The target is a DUF806 family protein, with this sequence: MNEYDVFGFLNSDEINNYMNEIRGNEIDVPQIYTGTPDQGFIQNKNAPWIRITAIPGDEVTYADDKRLIEYPRVQIDFWILNYKVEELLKLEQMIYDKMFAHGFERYYKNHNRDVDMTDLQMVQGNFEYQGFSLNED

The starting antibody Fv, numbered sequentially along each chain, is: VH: QVQLVQSGAEVKKPGSSVKVSCKASGYTSKALVIHWVRQAPGQGLEWIGYIIPLMGETEYNQKFKDKATITADESTNTAYMELSSLRSEDTAVYYCARGYKGLDYWGQGTLVTVSS VL: DIQMTQSPSTLSASVGDRVTITCSASSSINNVHWYQQKPGKAPKLLIYTTSKLQSGVPARFSGSGSGTEFTLTISSLQPDDFATYYCHQDNYLPLTFGQGTKVEVK

The predicted pose of the binder on its target:
Amino acid sequence: MNEYDVFGFLNSDEINNYMNEIRGNEIDVPQIYTGTPDQGFIQNKNAPWIRITAIPGDEVTYADDKRLIEYPRVQIDFWILNYKVEELLKLEQMIYDKMFAHGFERYYKNHNRDVDMTDLQMVQGNFEYQGFSLNED
Amino acid sequence: QVQLVQSGAEVKKPGSSVKVSCKASGYTSKALVIHWVRQAPGQGLEWIGYIIPLMGETEYNQKFKDKATITADESTNTAYMELSSLRSEDTAVYYCARGYKGLDYWGQGTLVTVSS
Amino acid sequence: DIQMTQSPSTLSASVGDRVTITCSASSSINNVHWYQQKPGKAPKLLIYTTSKLQSGVPARFSGSGSGTEFTLTISSLQPDDFATYYCHQDNYLPLTFGQGTKVEVK
Repeated sequence: MNEYDVFGFLNSDEINNYMNEIRGNEIDVPQIYTGTPDQGFIQNKNAPWIRITAIPGDEVTYADDKRLIEYPRVQIDFWILNYKVEELLKLEQMIYDKMFAHGFERYYKNHNRDVDMTDLQMVQGNFEYQGFSLNED
Repeated sequence: QVQLVQSGAEVKKPGSSVKVSCKASGYTSKALVIHWVRQAPGQGLEWIGYIIPLMGETEYNQKFKDKATITADESTNTAYMELSSLRSEDTAVYYCARGYKGLDYWGQGTLVTVSS
Repeated sequence: DIQMTQSPSTLSASVGDRVTITCSASSSINNVHWYQQKPGKAPKLLIYTTSKLQSGVPARFSGSGSGTEFTLTISSLQPDDFATYYCHQDNYLPLTFGQGTKVEVK
């Protein structure tokens, strides 16, 4: 599981259509990023959008000095206008539900006013994949 | 079915303050956002600011930052706006409104008259 | 700040007329909301997100536009429609309204 697999989970009609509903407009550019959006995209009128960031680190279970289970972690952020509170809560839950359905558990969530874009909330969720042990008995 | 009921009209002297209340009823959502808007006599609408009681967050139009203080009591679903150091130019009708896909429900308005 | 400029400021019309009010934004925005206000009353939301009718609003009201230019149209003016109309943007803080358009009896 990596950030591109997570992109596949989140890039659904359900989530994309809801983001367009919140925005009040369909847009011709990506709404979900695995990197830095283009300079001109980061504007209030384009909110919401989602960013997926792989979290470095090696959460694995070992047996006989071999890696058996990887527990990849990802950070999923979205930006939304400060006063769209019901929409914030619903989009956060939709992201959680998609991640949970694909074996991820959320171990951290937060939302704060964005330092640079003070009209927006940055809504953060950190997720860890719940791997299974592969024992070669 | 959502109703916003504001406190009654106020007549104030210059230099005093006033606190207007806005009680939301018929409302079951945890995601209340209350905006304040003013309308001077014969004039248009001006946005003052909002409060999100659940998040404890406020935002102000810079024009009113030193004039208005917006607070809320989440337990009673009531927002408040206090206007300080009143001047005759502050004479206006002050509205509260719920923010959800525009300003979809408005209070009846509170006339604040400042006269010497 | 996004300045919203309505045109015309005052419009004289007769029952049955098609009425069009325009709203110009000083820079590109996603959408506007439209309000109707009668004397002594609070504003009432008519159209949200540029083109979506609020519940209970007659179908003769419609909205359109994008970028910097938005319109409110009343297809056949009724006696209840003589009022002042405001556009409103909520993409950028501070939230801003147009100066209003008064629709009055010709």

Every structure and binding outcome here is computed rather than measured.

Does light p.Leu93Trp make this antibody a better binder? No, it is predicted to make a worse one. Tryptophan keeps the leucine's backbone hydrogen bond and contact with target Asp119, and also reaches Asn82 and Tyr83. These added contacts do not explain the decline. The starting design remains the template, the design on which each variant is built.

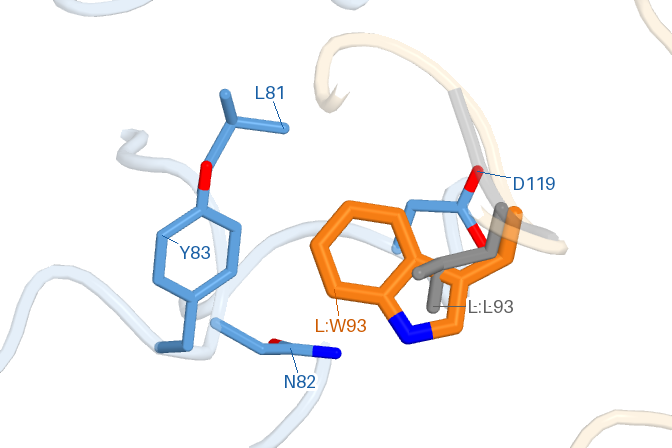
Light p.Leu93Trp, with the old side chain in gray, the new one in orange, and target Leu81, Asn82, Tyr83 and Asp119 in blue. These views use one predicted model apiece and draw its polar contacts as dashes; a bond that most other predictions lack is treated as absent in the text.

Is heavy p.Ala31Arg enhancing, neutral or detrimental for predicted affinity? Strongly detrimental. This CDR-H1 alanine rests against target Val85 and Glu86, and with arginine the antibody can no longer be placed reliably. A positive charge might seem to suit Glu86, but there is probably too little room for so long a side chain.

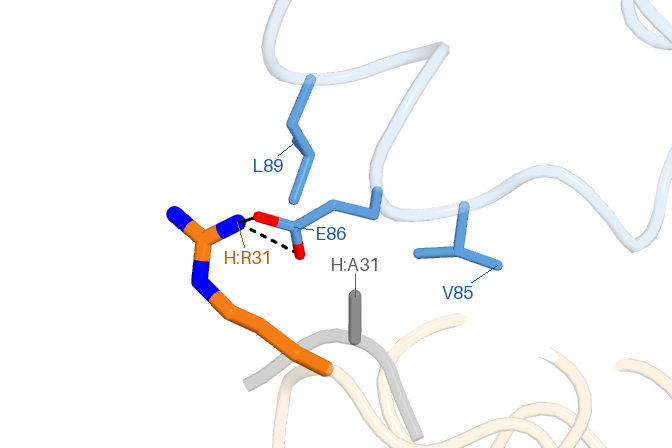
Heavy p.Ala31Arg beside target Val85, Glu86 and Leu89.

What happens to affinity when heavy p.Ile52Phe is introduced? Predicted affinity falls sharply. The CDR-H2 isoleucine makes a hydrophobic contact with target Val85, while the variant has no dependable bound structure. Both residues are nonpolar, so the likely problem is fitting a broad, rigid ring into a space suited to a branched chain.

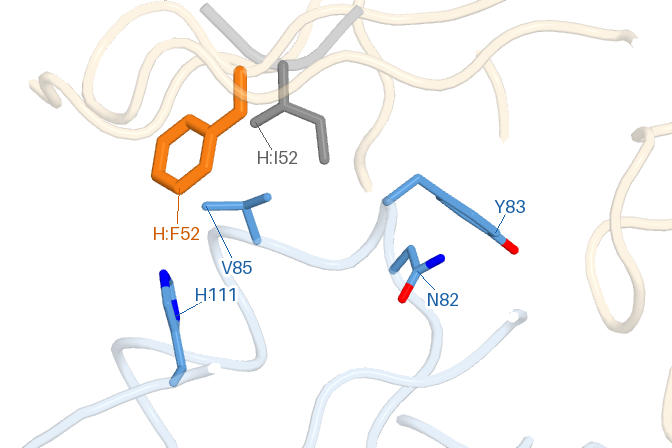
Heavy p.Ile52Phe with target Asn82, Tyr83, Val85 and His111.

Should we expect heavy p.Thr58Glu with light p.Asn30Gln to boost binding? No, expect little change. Heavy Thr58 hydrogen-bonds through its backbone to target Arg113, which the glutamate only grazes. In CDR-L1, light Asn30 bonds to the backbone of target Arg23 and Lys45, whereas glutamine bonds to that of Asn44, Lys45 and Ala47. Light Asn91 also gains contacts with target Asn44. Gains and losses may cancel, and neither mutation is kept.

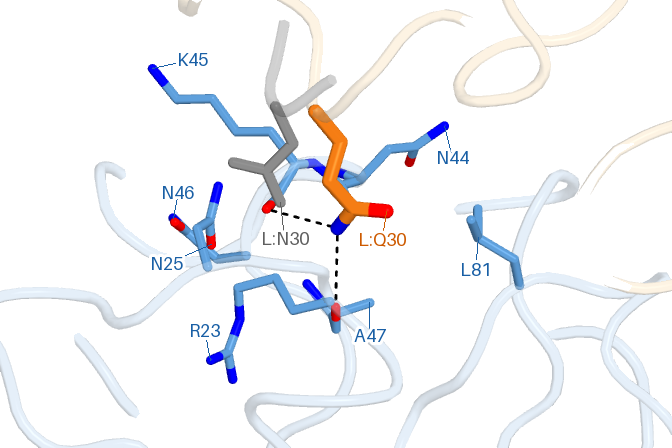
Light p.Asn30Gln among target residues including Arg23, Asn44, Lys45 and Ala47.

What is the verdict on light p.Asn30Leu: tighter, looser or the same? Far looser, by prediction, with no trustworthy placement on the target. Leucine is close to asparagine in size, but its side chain cannot hydrogen-bond to the backbone of target Arg23 and Lys45. Since glutamine is tolerated in the previous pair, the polar amide seems to be what matters.

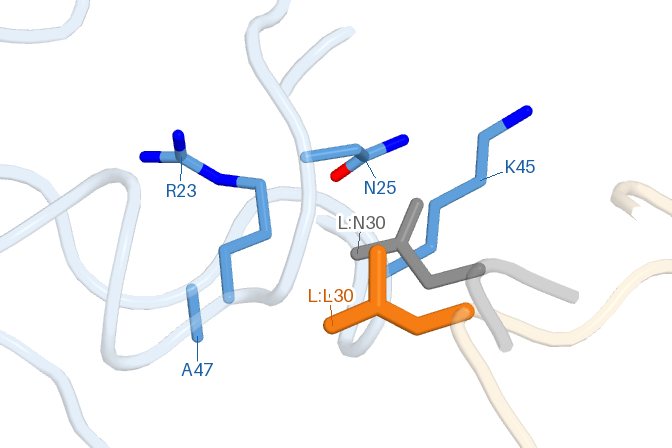
Light p.Asn30Leu with target Arg23, Asn25, Lys45 and Ala47.

Does heavy p.Tyr100Asn cost us anything in binding? No, predicted binding roughly holds. The CDR-H3 tyrosine lies against target Glu86 and Glu87, and asparagine trades that contact for a hydrogen bond to Glu86. The exchange appears about even, and the template keeps its tyrosine.

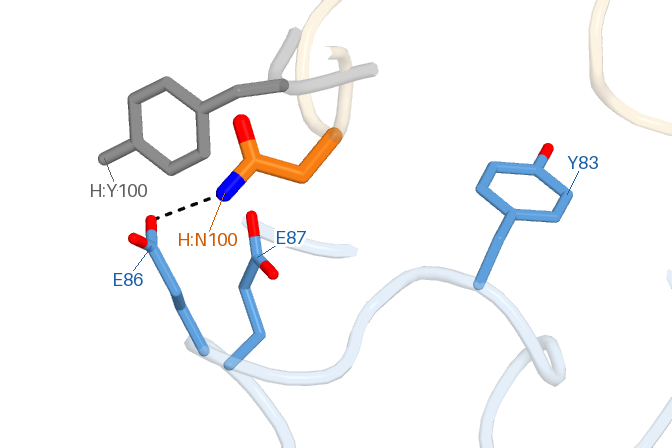
Heavy p.Tyr100Asn near target Tyr83, Glu86 and Glu87.

Do heavy p.Tyr50Ile and light p.Asn91Lys together make a better binder? No, the prediction is a far worse one. In the template, heavy Tyr50 leans on target Tyr83, and the backbone of light Asn91 bonds to target Asn44. The variant yields no reliable complex. Losing the ring or adding the charge could be responsible, and this pair cannot separate the two.

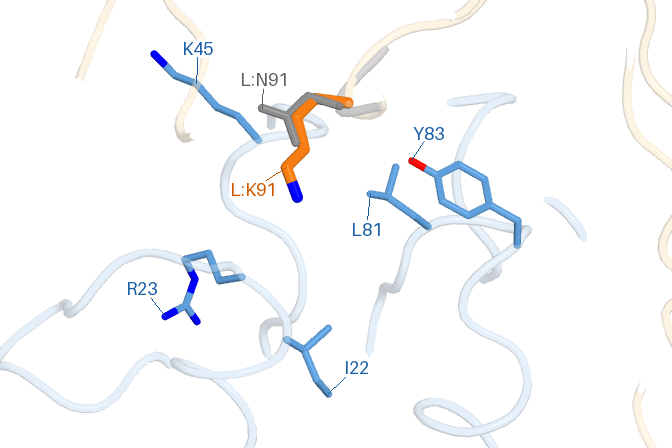
Light p.Asn91Lys with target Ile22, Arg23, Lys45, Leu81 and Tyr83.

How should we classify heavy p.Tyr50Asp with light p.Asp90Glu: enhancing, neutral or detrimental? Severely detrimental to predicted affinity. Both original residues touch target Tyr83, and light Asp90 hydrogen-bonds to it as well. The variant's binding geometry is uncertain. Replacing an aromatic neighbor of that tyrosine with a charge is plausibly costly, though either mutation could contribute.

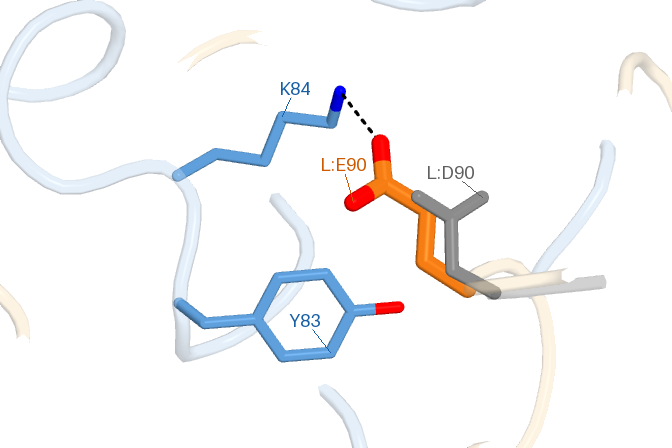
Light p.Asp90Glu beside target Tyr83 and Lys84.

What happens to affinity with heavy p.Leu32Asp? Computed affinity falls. This CDR-H1 leucine has no persistent contact with the target, but aspartate puts a negative charge close to target Glu86. Repulsion is the likely cause, suggesting that even a position without direct contacts must suit the charges nearby.

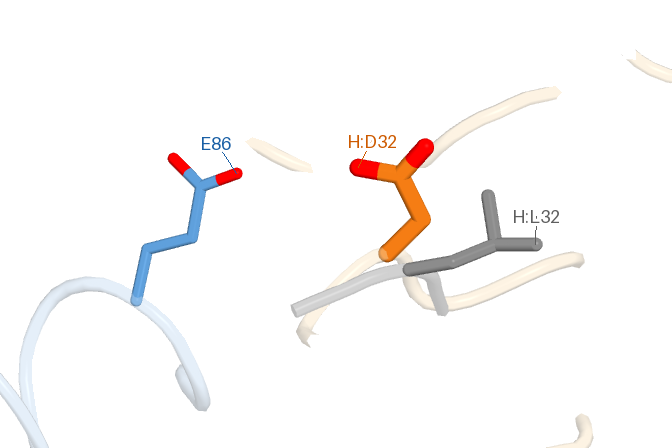
Heavy p.Leu32Asp near target Glu86.

Should we expect heavy p.Gly99Tyr to boost binding? Yes, a boost is predicted. The CDR-H3 glycine makes no lasting contact, whereas tyrosine settles against target Tyr83 and Lys84. Its ring probably fills unused space, and aromatic rings pair well with both another ring and the hydrocarbon stem of lysine. This variant becomes the template.

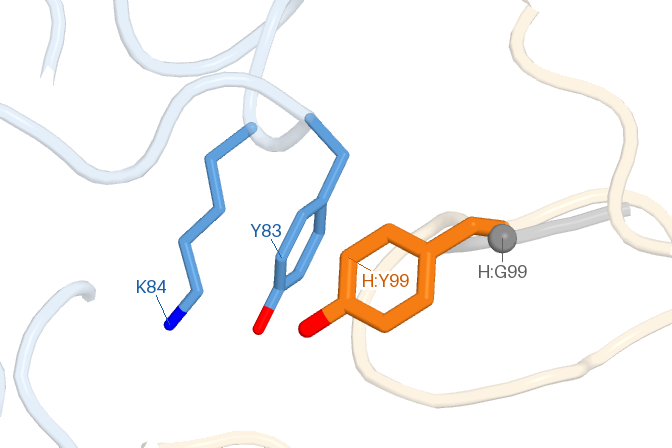
Heavy p.Gly99Tyr with target Tyr83 and Lys84.

Is binding tighter, looser or the same with heavy p.Met55Phe and light p.Leu95Phe? Much tighter, in the prediction. Each phenylalanine keeps its predecessor's partners: target Val85, Leu88 and His111 for heavy Phe55, and target Tyr83 for light Phe95. Elsewhere, light Ser28, Asp90 and Asn91 gain hydrogen bonds, while light Asn30 loses its contact with target Asn25 and its bond to the Lys45 backbone. The rings may cover these largely nonpolar surfaces more fully, but neither can be credited alone. Both join the template.

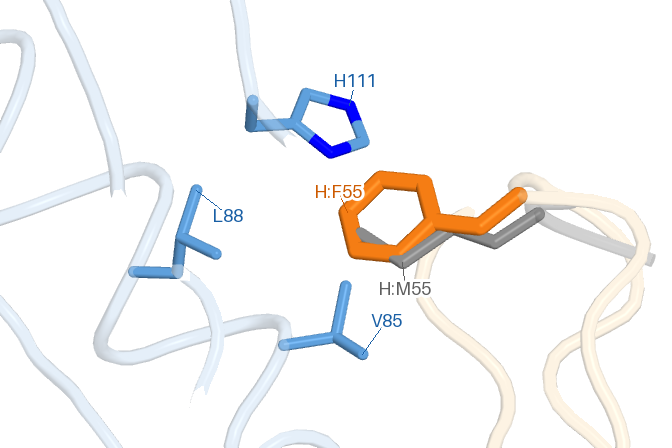
Heavy p.Met55Phe with target Val85, Leu88 and His111.

Does light p.Asp90Glu on its own cost us anything? Yes, predicted binding weakens, so aspartate stays. Glutamate at this CDR-L3 position still touches target Tyr83 and bonds to it through the backbone, but the side-chain hydrogen bond disappears. Light Asn91 also loses contacts with target Asn44, although light Asn30 gains some with target Arg23 and Lys45. The extra methylene probably pushes the carboxylate out of position.

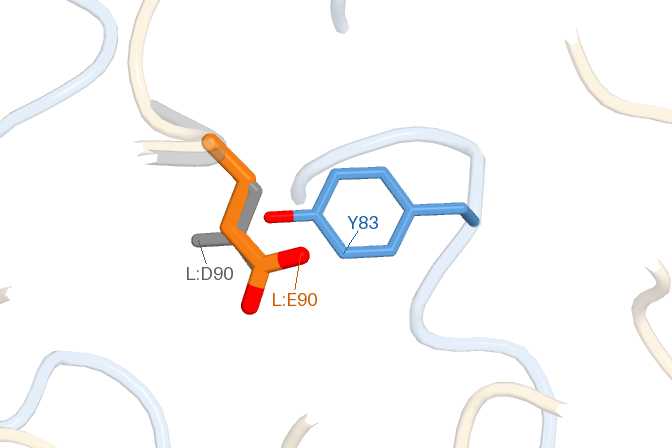
Light p.Asp90Glu beside target Tyr83.

Does heavy p.Glu57Asp make a better binder? No, it is predicted to be about the same. Both acids form a salt bridge from CDR-H2 to target Arg113, and the shorter one swaps a hydrogen bond to target Gln121 for one to Asn82. Heavy Tyr50 and Ile52 also pick up contacts with that asparagine. Charge seems to matter more than length here, and the template is unchanged.

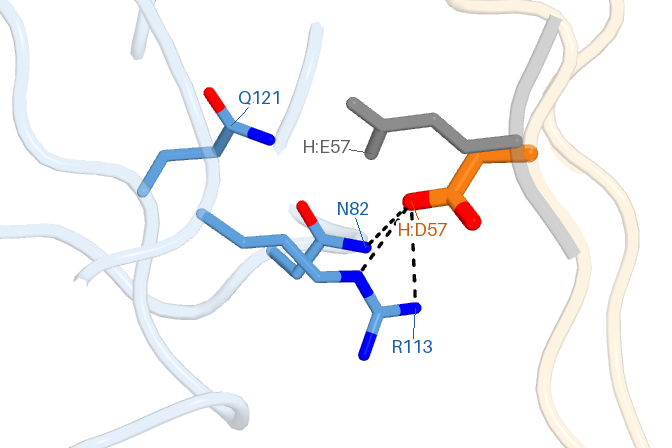
Heavy p.Glu57Asp with target Asn82, Arg113 and Gln121.

Is light p.Asn91Gln enhancing, neutral or detrimental? Enhancing for predicted affinity, so it is kept. Both residues bond to target Asn44 through their own backbone, but the side-chain hydrogen bond moves from the backbone of Asn44 to its side chain. Light Asn30 regains its contact with target Asn25 and its bond to the Lys45 backbone. In exchange, the old asparagine's packing against target Asn44 and Lys45 is lost, along with the bond from light Ser28 to target Lys45 and the packing of light Leu93 against target Asp119. The longer amide may bond with better geometry, though such mixed changes leave the cause open.

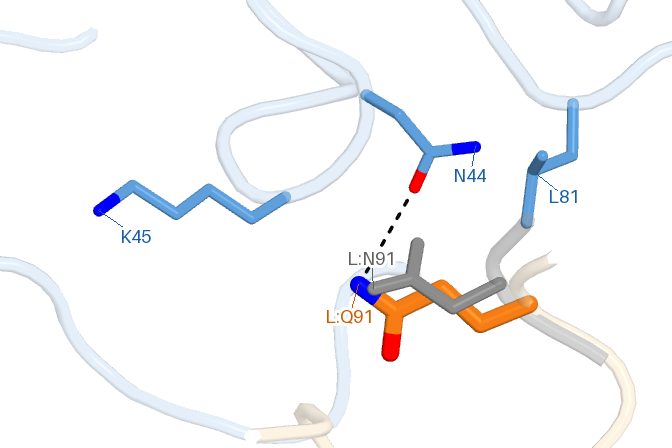
Light p.Asn91Gln with target Asn44, Lys45 and Leu81.

The best design overall combines heavy p.Met55Phe and p.Gly99Tyr with light p.Asn91Gln and p.Leu95Phe. It is predicted to bind far better than the start, with a confidently modelled interface.

Its sequence is: VH: QVQLVQSGAEVKKPGSSVKVSCKASGYTSKALVIHWVRQAPGQGLEWIGYIIPLFGETEYNQKFKDKATITADESTNTAYMELSSLRSEDTAVYYCARYYKGLDYWGQGTLVTVSS VL: DIQMTQSPSTLSASVGDRVTITCSASSSINNVHWYQQKPGKAPKLLIYTTSKLQSGVPARFSGSGSGTEFTLTISSLQPDDFATYYCHQDQYLPFTFGQGTKVEVK

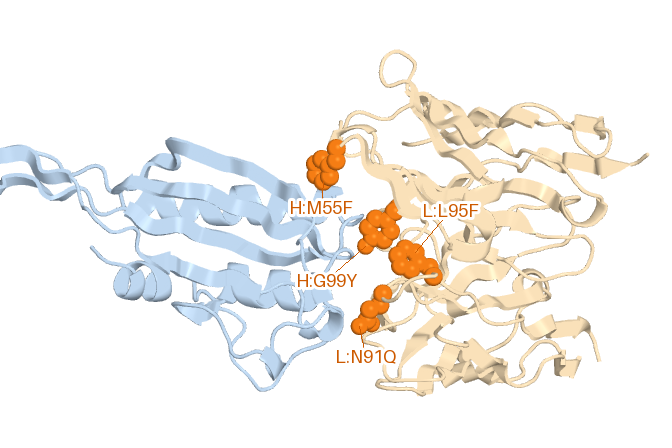
The final complex, with the target in pale blue, the binder in pale orange and the mutated side chains as orange spheres.

For this target, the predictions favor a binder that surrounds target Tyr83 with aromatic rings, here heavy Tyr50, heavy Tyr99 and light Phe95, and hydrogen-bonds to it with the short light Asp90. Around target Val85 they favor nonpolar side chains of the appropriate size: small at heavy 31, branched at heavy 52, and aromatic at heavy 55, the last tested only alongside light Phe95.

The polar contacts appear to want amides at light 30 and 91, facing target Arg23, Asn44 and Lys45, and an acid of either length at heavy 57, facing target Arg113. Heavy 100 accepts tyrosine or asparagine. The predictions disfavor the bulkier residues tried at heavy 31, heavy 52 and light 93, leucine at light 30, a longer acid at light 90, and a negative charge at heavy 32 beside target Glu86.